# Editing an antibody against a MerR regulator

The surface covered by this antibody Fv lay on a DNA-binding MerR transcriptional regulator from Actinomycetota. It took in an early helix, the neighbouring loops and a second helix midway along the chain. All structures and binding outcomes here were computed, not measured.

Target: MSPLPFDDPAAPLYSVGQVAGMLAVQPAFLRRLDTHAVVSPARSDGGQRRYSRHQVEQLQQVCALVDEGVTLPGVRHVLGLRARVAELEAEVARLRRR

Starting antibody: VH: QVQLQESGPGLVKPSETLSLTCTVSGGSISSRRYRWGWIRQPPGKGLEWIGSISYNGWTQYNPSLKSRVTISVDTSKNQFSLKMNSMTAADTAVYYCARMDLKLGRGSGFSLHIVFDYWGQGTLVTVSS VL: QSALTQPPSVSGAPGQRVAISCTGSSAKTAGYTSAHWYQQLPRTAPKLLIYGNSNRPSGVPDRFSGSQSGTSASLVITGLQPEDEADYFCQSFSLSLNKRVFGTGTKVTVL

Modelled complex:
């Protein structure tokens, strides 16, 4: 509802149509991102794509990069590198606490 | 600085089709970043989103209006347009075109937001016999 | 009709604080995304005031602030000025209706 109902950012709650509407992009574009392994949502019992809040945040990054002219393979690399940086930053923070 | 200007007839007869055009200056309508929307406001009332067109030509429509609305783009004239069939008195309103931008924000929840950041001045369309 | 409800009007004297609520219907069950706020001065087009619940674009005075809690978003104007007299609309995306929705609008009167 409103932003409230979900504490679990990994729960697969949003349909292709909802995400497409939210981001003002074609559903076909979202399906292409899945095909190219850029963002791969879970599937419902009926086989329908379901995106988590975390994946919607990733799609926001994807839209920004595509808007800058980055190709889909490039987008996948940038997302991978950002994830690795986040992991390393978390590890550094953990080590500095000791 | 981007500017938007609506043009079209101010008077439409019942059952006829409204046709409005929005001319964009100071920016390109085919920019990958922006979407282009139509919003209306009956006199003294609130705002209603009609629909929008994405940088790649894909349209979104308000489900309550979509059966009679078509939004299109003419890149050679840097314009986008609204057609609305079967006009009635209830469709009398000021019609705005607007640019839709992706903005980053802080806070809980989603970080990227589609907002209407630049609006045309609006054009009154009256539906009357 | 809109599913985002705002009070029809609020008023305050110069220097006072006013708050405007924007409430989504819980009967719809699917939520709204973040709230955005637009100011519409008399006989002019709306202008973006707040986006993503609480973010101010460049040029918007810091006496305007926004927040969200539950199914409700709020716009607060502190230090109310005569030029703040306008209509204010919230706006969000309805996941259940799959559309962009404006609130019913609030007229702010400066006494």
């Amino acid at each position: 509802m409103s932003p409230l109902p979900f504490d679990d950012p990994a729960a697969p709650l949003y349909s292709v149509g909802q995400v497409a509407g939210m981001l003002a992009v074609q559903p076909a574009f979202l399906r292409r991102l899945d095909t190219h392994a850029v963002v791969s949502p879970a599937r419902s019992d009926g086989g329908q794509r379901r995106y988590s809040r975390h994946q919607v945040e990733q799609l926001q990054q994807v839209c920004a990069l595509v808007d800058e002219g980055v190709t889909l393979p490039g987008v996948r690399h940038v997302l991978g590198l950002r994830a690795r940086v986040a992991e390393l930053e978390a590890e550094v923070a953990r080590l500095r606490r000791r | 600085q981007v500017q938007l200007q609506e043009s079209g007839p101010g008077l439409v007869k019942p059952s006829e089709t409204l046709s409005l055009t929005c001319t964009v200056s100071g920016g390109s309508i085919s920019s990958r970043r922006y979407r282009w929307g139509w919003i209306r406001q009956p006199p003294g009332k609130g705002l209603e989103w009609i629909g929008s067109i994405s940088y790649n030509g894909w349209t979104q429509y308000n489900p309550s209006l979509k059966s009679r609305v078509t939004i299109s783009v003419d890149t050679s004239k840097n314009q986008f347009s609204l057609k609305m069939n079967s006009m009635t008195a209830a469709d009398t309103a000021v019609y705005y075109c607007a640019r839709m931008d992706l903005k980053l924000g802080r806070g809980s929840g989603f970080s990227l937001h589609i907002v209407f950041d630049y609006w045309g001045q609006g054009t009154l369309v009256t539906v009357s016999s | 009709q809109s599913a985002l409800t705002q009070p029809p009007s609020v008023s305050g004297a110069p220097g006072q604080r006013v708050a405007i609520s924007c409430t989504g219907s819980s009967a719809k069950t699917a939520g709204y995304t973040s709230a955005h706020w637009y100011q519409q001065l008399p006989r002019t087009a709306p202008k973006l005031l707040i986006y993503g619940n609480s973010n101010r674009p460049s040029g918007v005075p810091d006496r305007f602030s926004g927040s969200q809690s539950g199914t409700s978003a709020s716009l607060v104007i502190t230090g109310l000025q005569p030029e703040d007299e306008a209509d204010y609309f919230c706006q969000s995306f309805s996941l259940s209706l799959n559309k962009r929705v404006f609130g019913t609008g609030t007229k702010v009167t400066v006494l």

Antibody residues carry HC (heavy chain) or LC (light chain), numbered sequentially along each chain; unprefixed residues are the target's. Each candidate was built on and compared with the template, the best design so far.

## 1. LC 93 and 98

With F to S at LC position 93 and N to S at LC position 98, the modelled complex seemed far more loosely bound. In CDR-L3, LC F93 had rested against G21 and M22, while LC N98 only grazed G17 and G21. No reliable pose emerged, perhaps because serine could not replace the ring's hydrophobic surface.

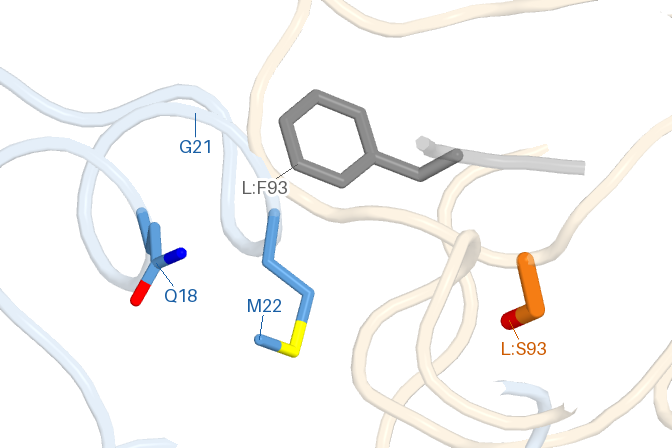
LC F93S, overlaid on the template's pose near Q18, G21 and M22, with the old side chain gray, the new orange and the target blue. Dashes in these pictures mark polar contacts in a single prediction; the discussion ignores those that don't recur across predictions.

## 2. HC 35 and LC 93

For R to F at HC position 35 with F to W at LC position 93, the predicted result was a large loss of binding. HC R35, in CDR-H1, had hydrogen-bonded to the A24 backbone, which a phenyl ring cannot do. Tryptophan may also have crowded G21 and M22, but the pose was too uncertain to tell.

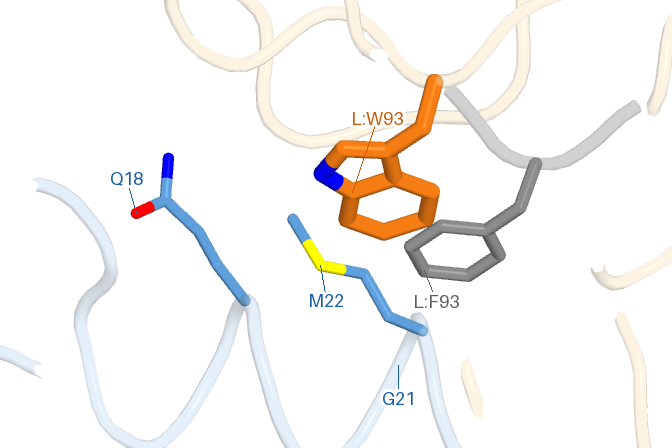
LC F93W beside Q18, G21 and M22.

## 3. LC 98

Predicted affinity after N to F at LC position 98 stood below the template's. The ring settled against G21, which asparagine had only brushed, and the pose shifted. The added contact alone did not explain the loss.

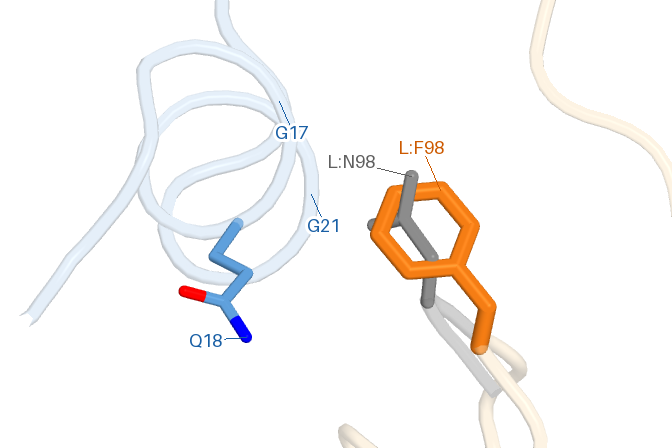
LC N98F beside G17, Q18 and G21.

## 4. LC 30 and 95

Introduced together, A to G at LC position 30 and L to F at LC position 95 improved predicted binding. LC L95 had lain against Q18 and M22. In a shifted pose, phenylalanine met Y14 and M22, plausible partners for an aromatic ring, and its backbone hydrogen-bonded to Q18. LC 30, in CDR-L1, traded a faint touch on M1 for one on Y14. The pair entered the template, their contributions unseparated.

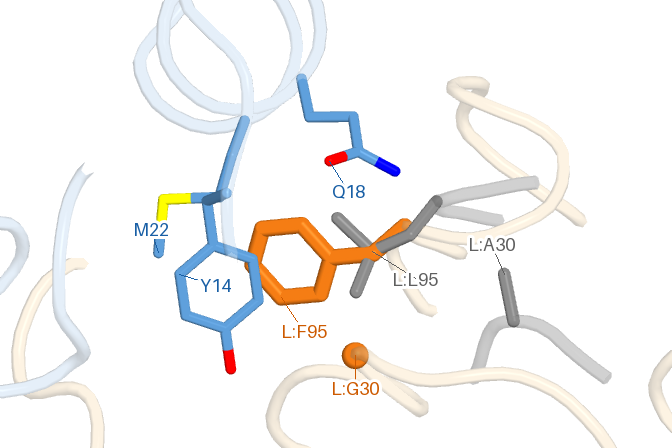
LC L95F and LC A30G with Y14, Q18 and M22.

## 5. HC 110 and LC 30

With F to L at HC position 110 and G to Y at LC position 30, the complex seemed more loosely bound in the model. HC F110, in CDR-H3, had contacted M22, R53, V56 and Q60; leucine lay against Q61 and R82 instead. LC Y30 engaged Y14, but the shifted pose cost HC S111 its hydrogen bonds to Q60.

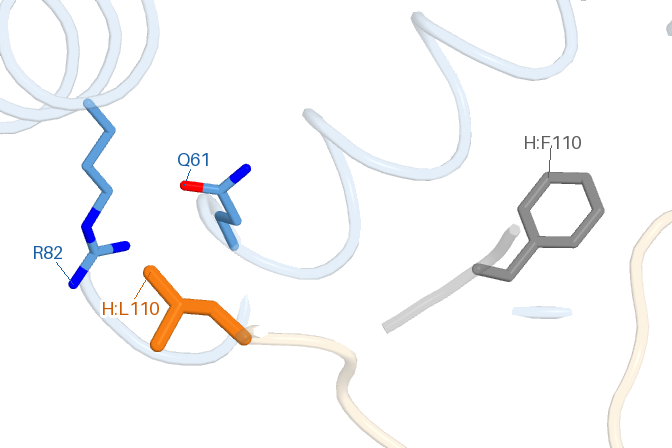
HC F110L near Q61 and R82, with the old binder overlaid on the new pose.

## 6. HC 58

For W to Y at HC position 58, the computed result was a loss of binding. This CDR-H2 residue kept V25 and Q26 but exchanged F29 for P27, and neighbouring HC T59 lost its backbone hydrogen bond to Q26. Tryptophan's broader ring probably suited this loop better.

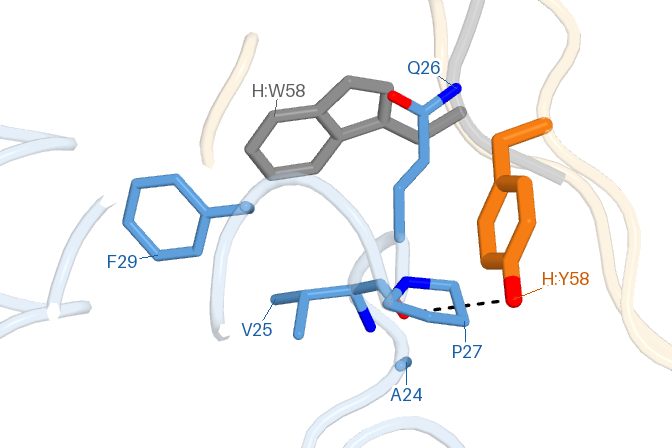
HC W58Y with A24, V25, Q26, P27 and F29.

## 7. LC 93 and 95

Expected affinity after F to G at LC position 93 and F to Y at LC position 95 fell far below the template's. Both phenylalanines had leaned on M22. Glycine removed one ring and tyrosine added a polar hydroxyl to the other. Either could have been responsible, and no dependable pose remained.

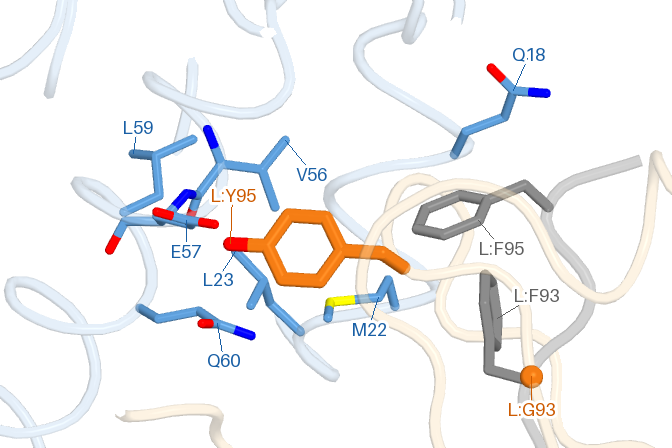
LC F93G and LC F95Y, overlaid on the template's pose near Q18, M22, L23 and Q60.

## 8. HC 35 and 111

Together, R to L at HC position 35 and S to T at HC position 111 severely impaired predicted binding. Arginine's bond to the A24 backbone and salt bridge to D67 vanished, leaving uncharged leucine just skimming A24. As the pose moved, HC T111 kept only its backbone hydrogen bond to Q60. Both edits thus gave up polar contacts.

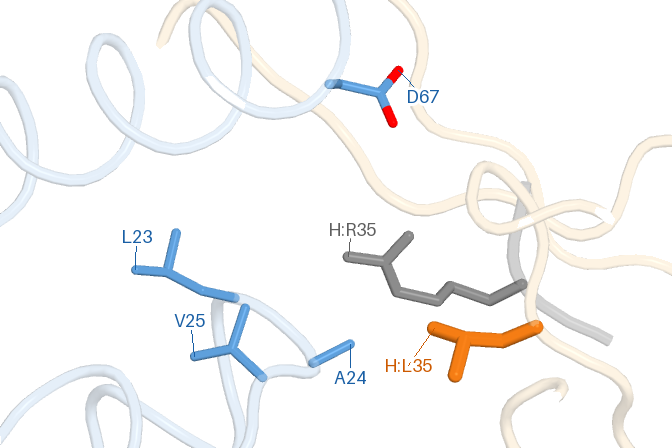
HC R35L with L23, A24, V25 and D67.

## 9. LC 30 and 95

With G to K at LC position 30 and F to N at LC position 95, the predicted complex seemed much more loosely bound. A charge arrived where glycine had grazed Y14, and a small amide replaced the ring against Y14 and M22. Lost hydrophobic packing was a possible cause, though no trustworthy pose was found.

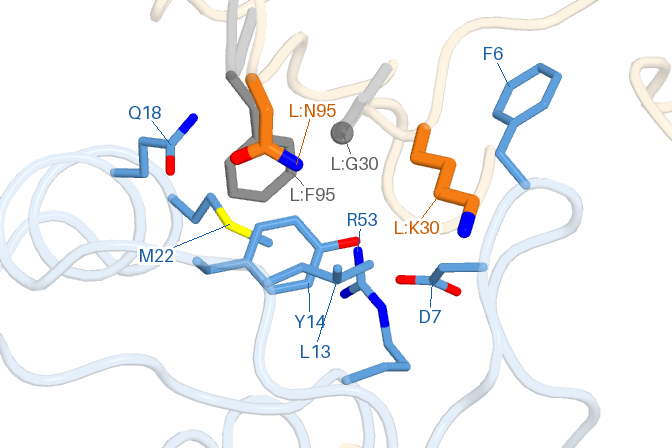
LC F95N and LC G30K near Y14, Q18, M22 and R53.

## 10. HC 112 and 113

For L to Y at HC position 112 with H to F at HC position 113, the predicted result was a gain in binding. The pose shifted, and tyrosine kept leucine's backbone hydrogen bond and packing at Q60 while extending along the helix to Q61 and A64. HC 113 made no lasting target contact before or after, though an indirect effect remained possible. Both edits joined the template.

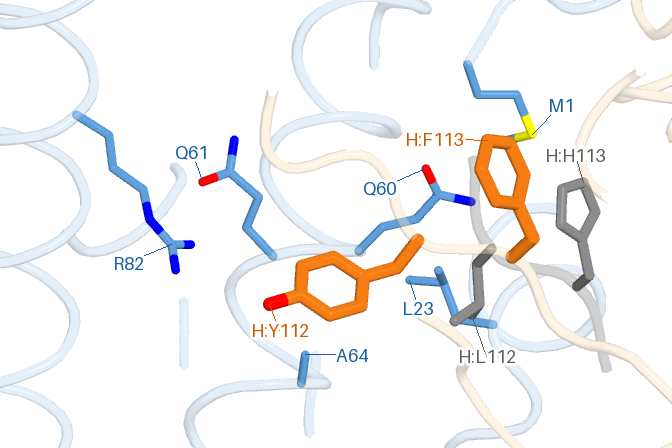
HC L112Y and HC H113F with Q60, Q61, A64 and R82.

## 11. HC 58 and LC 34

Modelled affinity after W to H at HC position 58 and S to T at LC position 34 stood far below the template's. Tryptophan had covered A24 through P27, but the smaller, more polar histidine held no stable contact in the altered pose. LC 34 also lost its faint touch on M1 and S2.

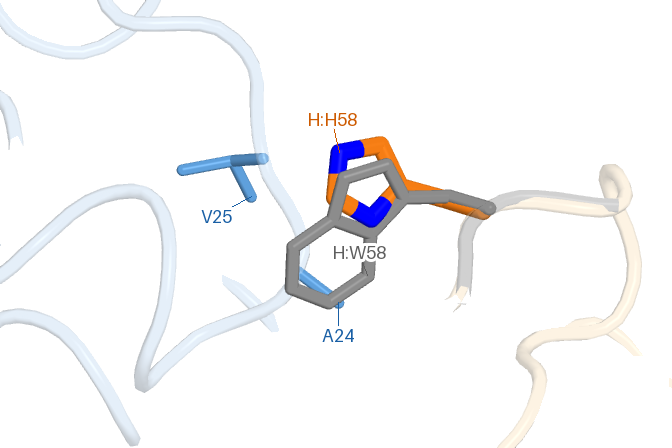
HC W58H near A24 and V25, with the old binder overlaid on the new pose.

## 12. HC 102 and LC 100

Combining L to N at HC position 102 with R to F at LC position 100 had little effect on predicted binding. HC 102, in CDR-H3, swapped packing on C63 and A64 for a hydrogen bond to the Q60 backbone. LC 100 lost its bonds to the G21 and M22 backbone, while HC Y112 gained one to R82. These changes may have cancelled out, and the template stayed.

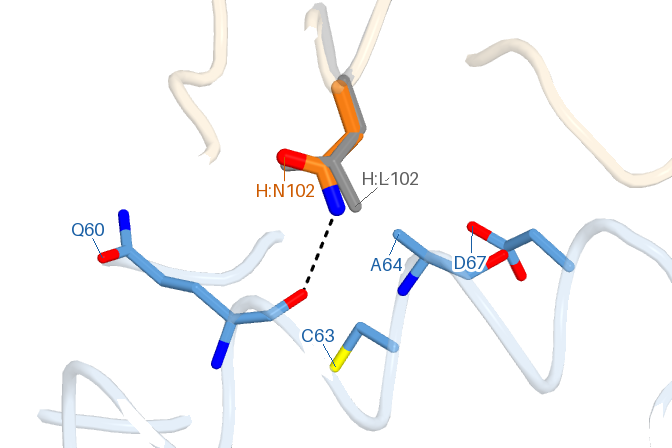
HC L102N with Q60, C63, A64 and D67.

## 13. HC 102

With L to W at HC position 102, the modelled complex seemed more tightly bound. Tryptophan retained C63 and A64, added L23, Q60 and D67, and hydrogen-bonded to D67. A broad ring with an NH donor apparently suited this hydrophobic patch with an acidic edge. HC F110 also reached V85, and HC Y112 engaged R82. This candidate became the template.

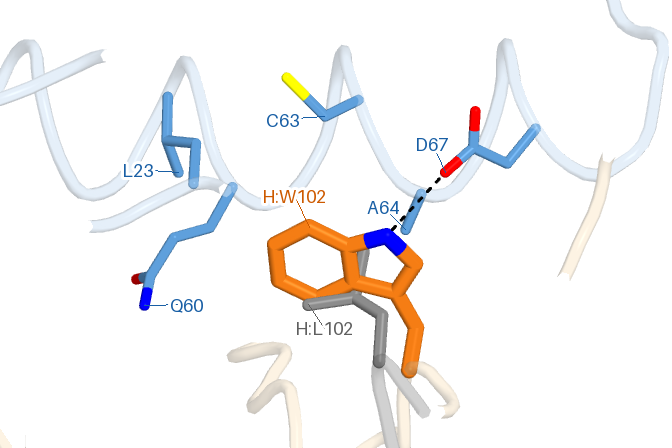
HC L102W with L23, Q60, C63, A64 and D67.

## 14. HC 110 and LC 93

For F to H at HC position 110 with F to M at LC position 93, the computed result was a steep loss of binding. Histidine kept R82 but lost V85. Methionine still touched G21 and M22, so the contacts only partly explained the drop.

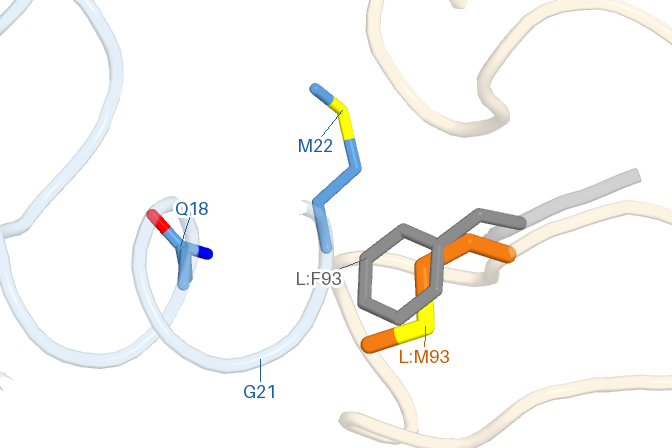
LC F93M beside Q18, G21 and M22.

## 15. HC 110

Predicted affinity after F to L at HC position 110, this time alone, stood below the template's. Leucine kept R82 but missed V85, and HC Y112 stopped packing against R82. Phenylalanine's larger hydrophobic face probably fitted here better.

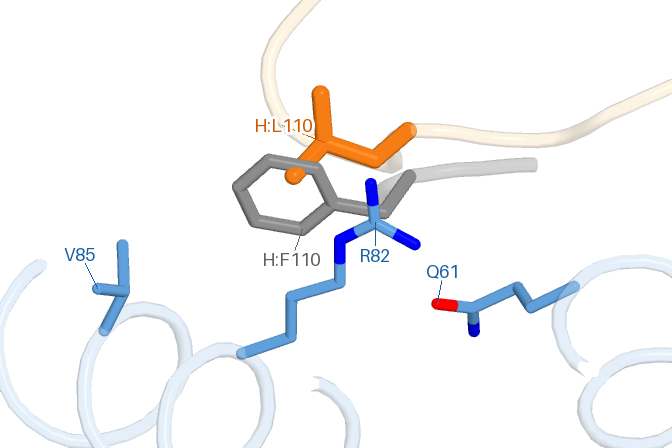
HC F110L with Q61, R82 and V85.

## What this target wants

Candidate 13 was the best overall, predicted to bind far better than the start through a confidently modelled interface. It carried LC G30, LC F95, HC W102, HC Y112 and HC F113.

Final antibody: VH: QVQLQESGPGLVKPSETLSLTCTVSGGSISSRRYRWGWIRQPPGKGLEWIGSISYNGWTQYNPSLKSRVTISVDTSKNQFSLKMNSMTAADTAVYYCARMDWKLGRGSGFSYFIVFDYWGQGTLVTVSS VL: QSALTQPPSVSGAPGQRVAISCTGSSAKTGGYTSAHWYQQLPRTAPKLLIYGNSNRPSGVPDRFSGSQSGTSASLVITGLQPEDEADYFCQSFSFSLNKRVFGTGTKVTVL

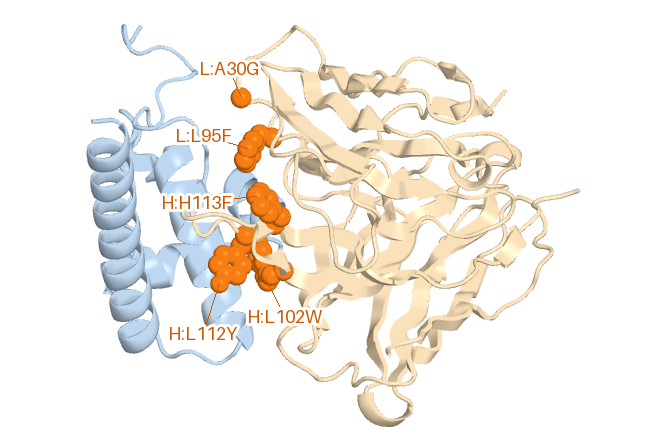
The final complex, with the target pale blue, the binder pale orange and the edited side chains as orange spheres.

The predictions favored large aromatics at particular sites: HC W102 against L23, C63, A64 and D67; HC W58 over A24 to Q26; and HC F110 against R82 and V85. Single edits supported each. Paired edits also pointed to HC Y112 along Q60 to A64, LC F93 and LC F95 around M22, and HC R35 bonding to A24 and D67.

The predictions argued against smaller side chains at HC 58 or HC 110 and against phenylalanine at LC 98. With less certainty about individual edits, they also favored leaving HC R35, LC F93 and LC F95 alone.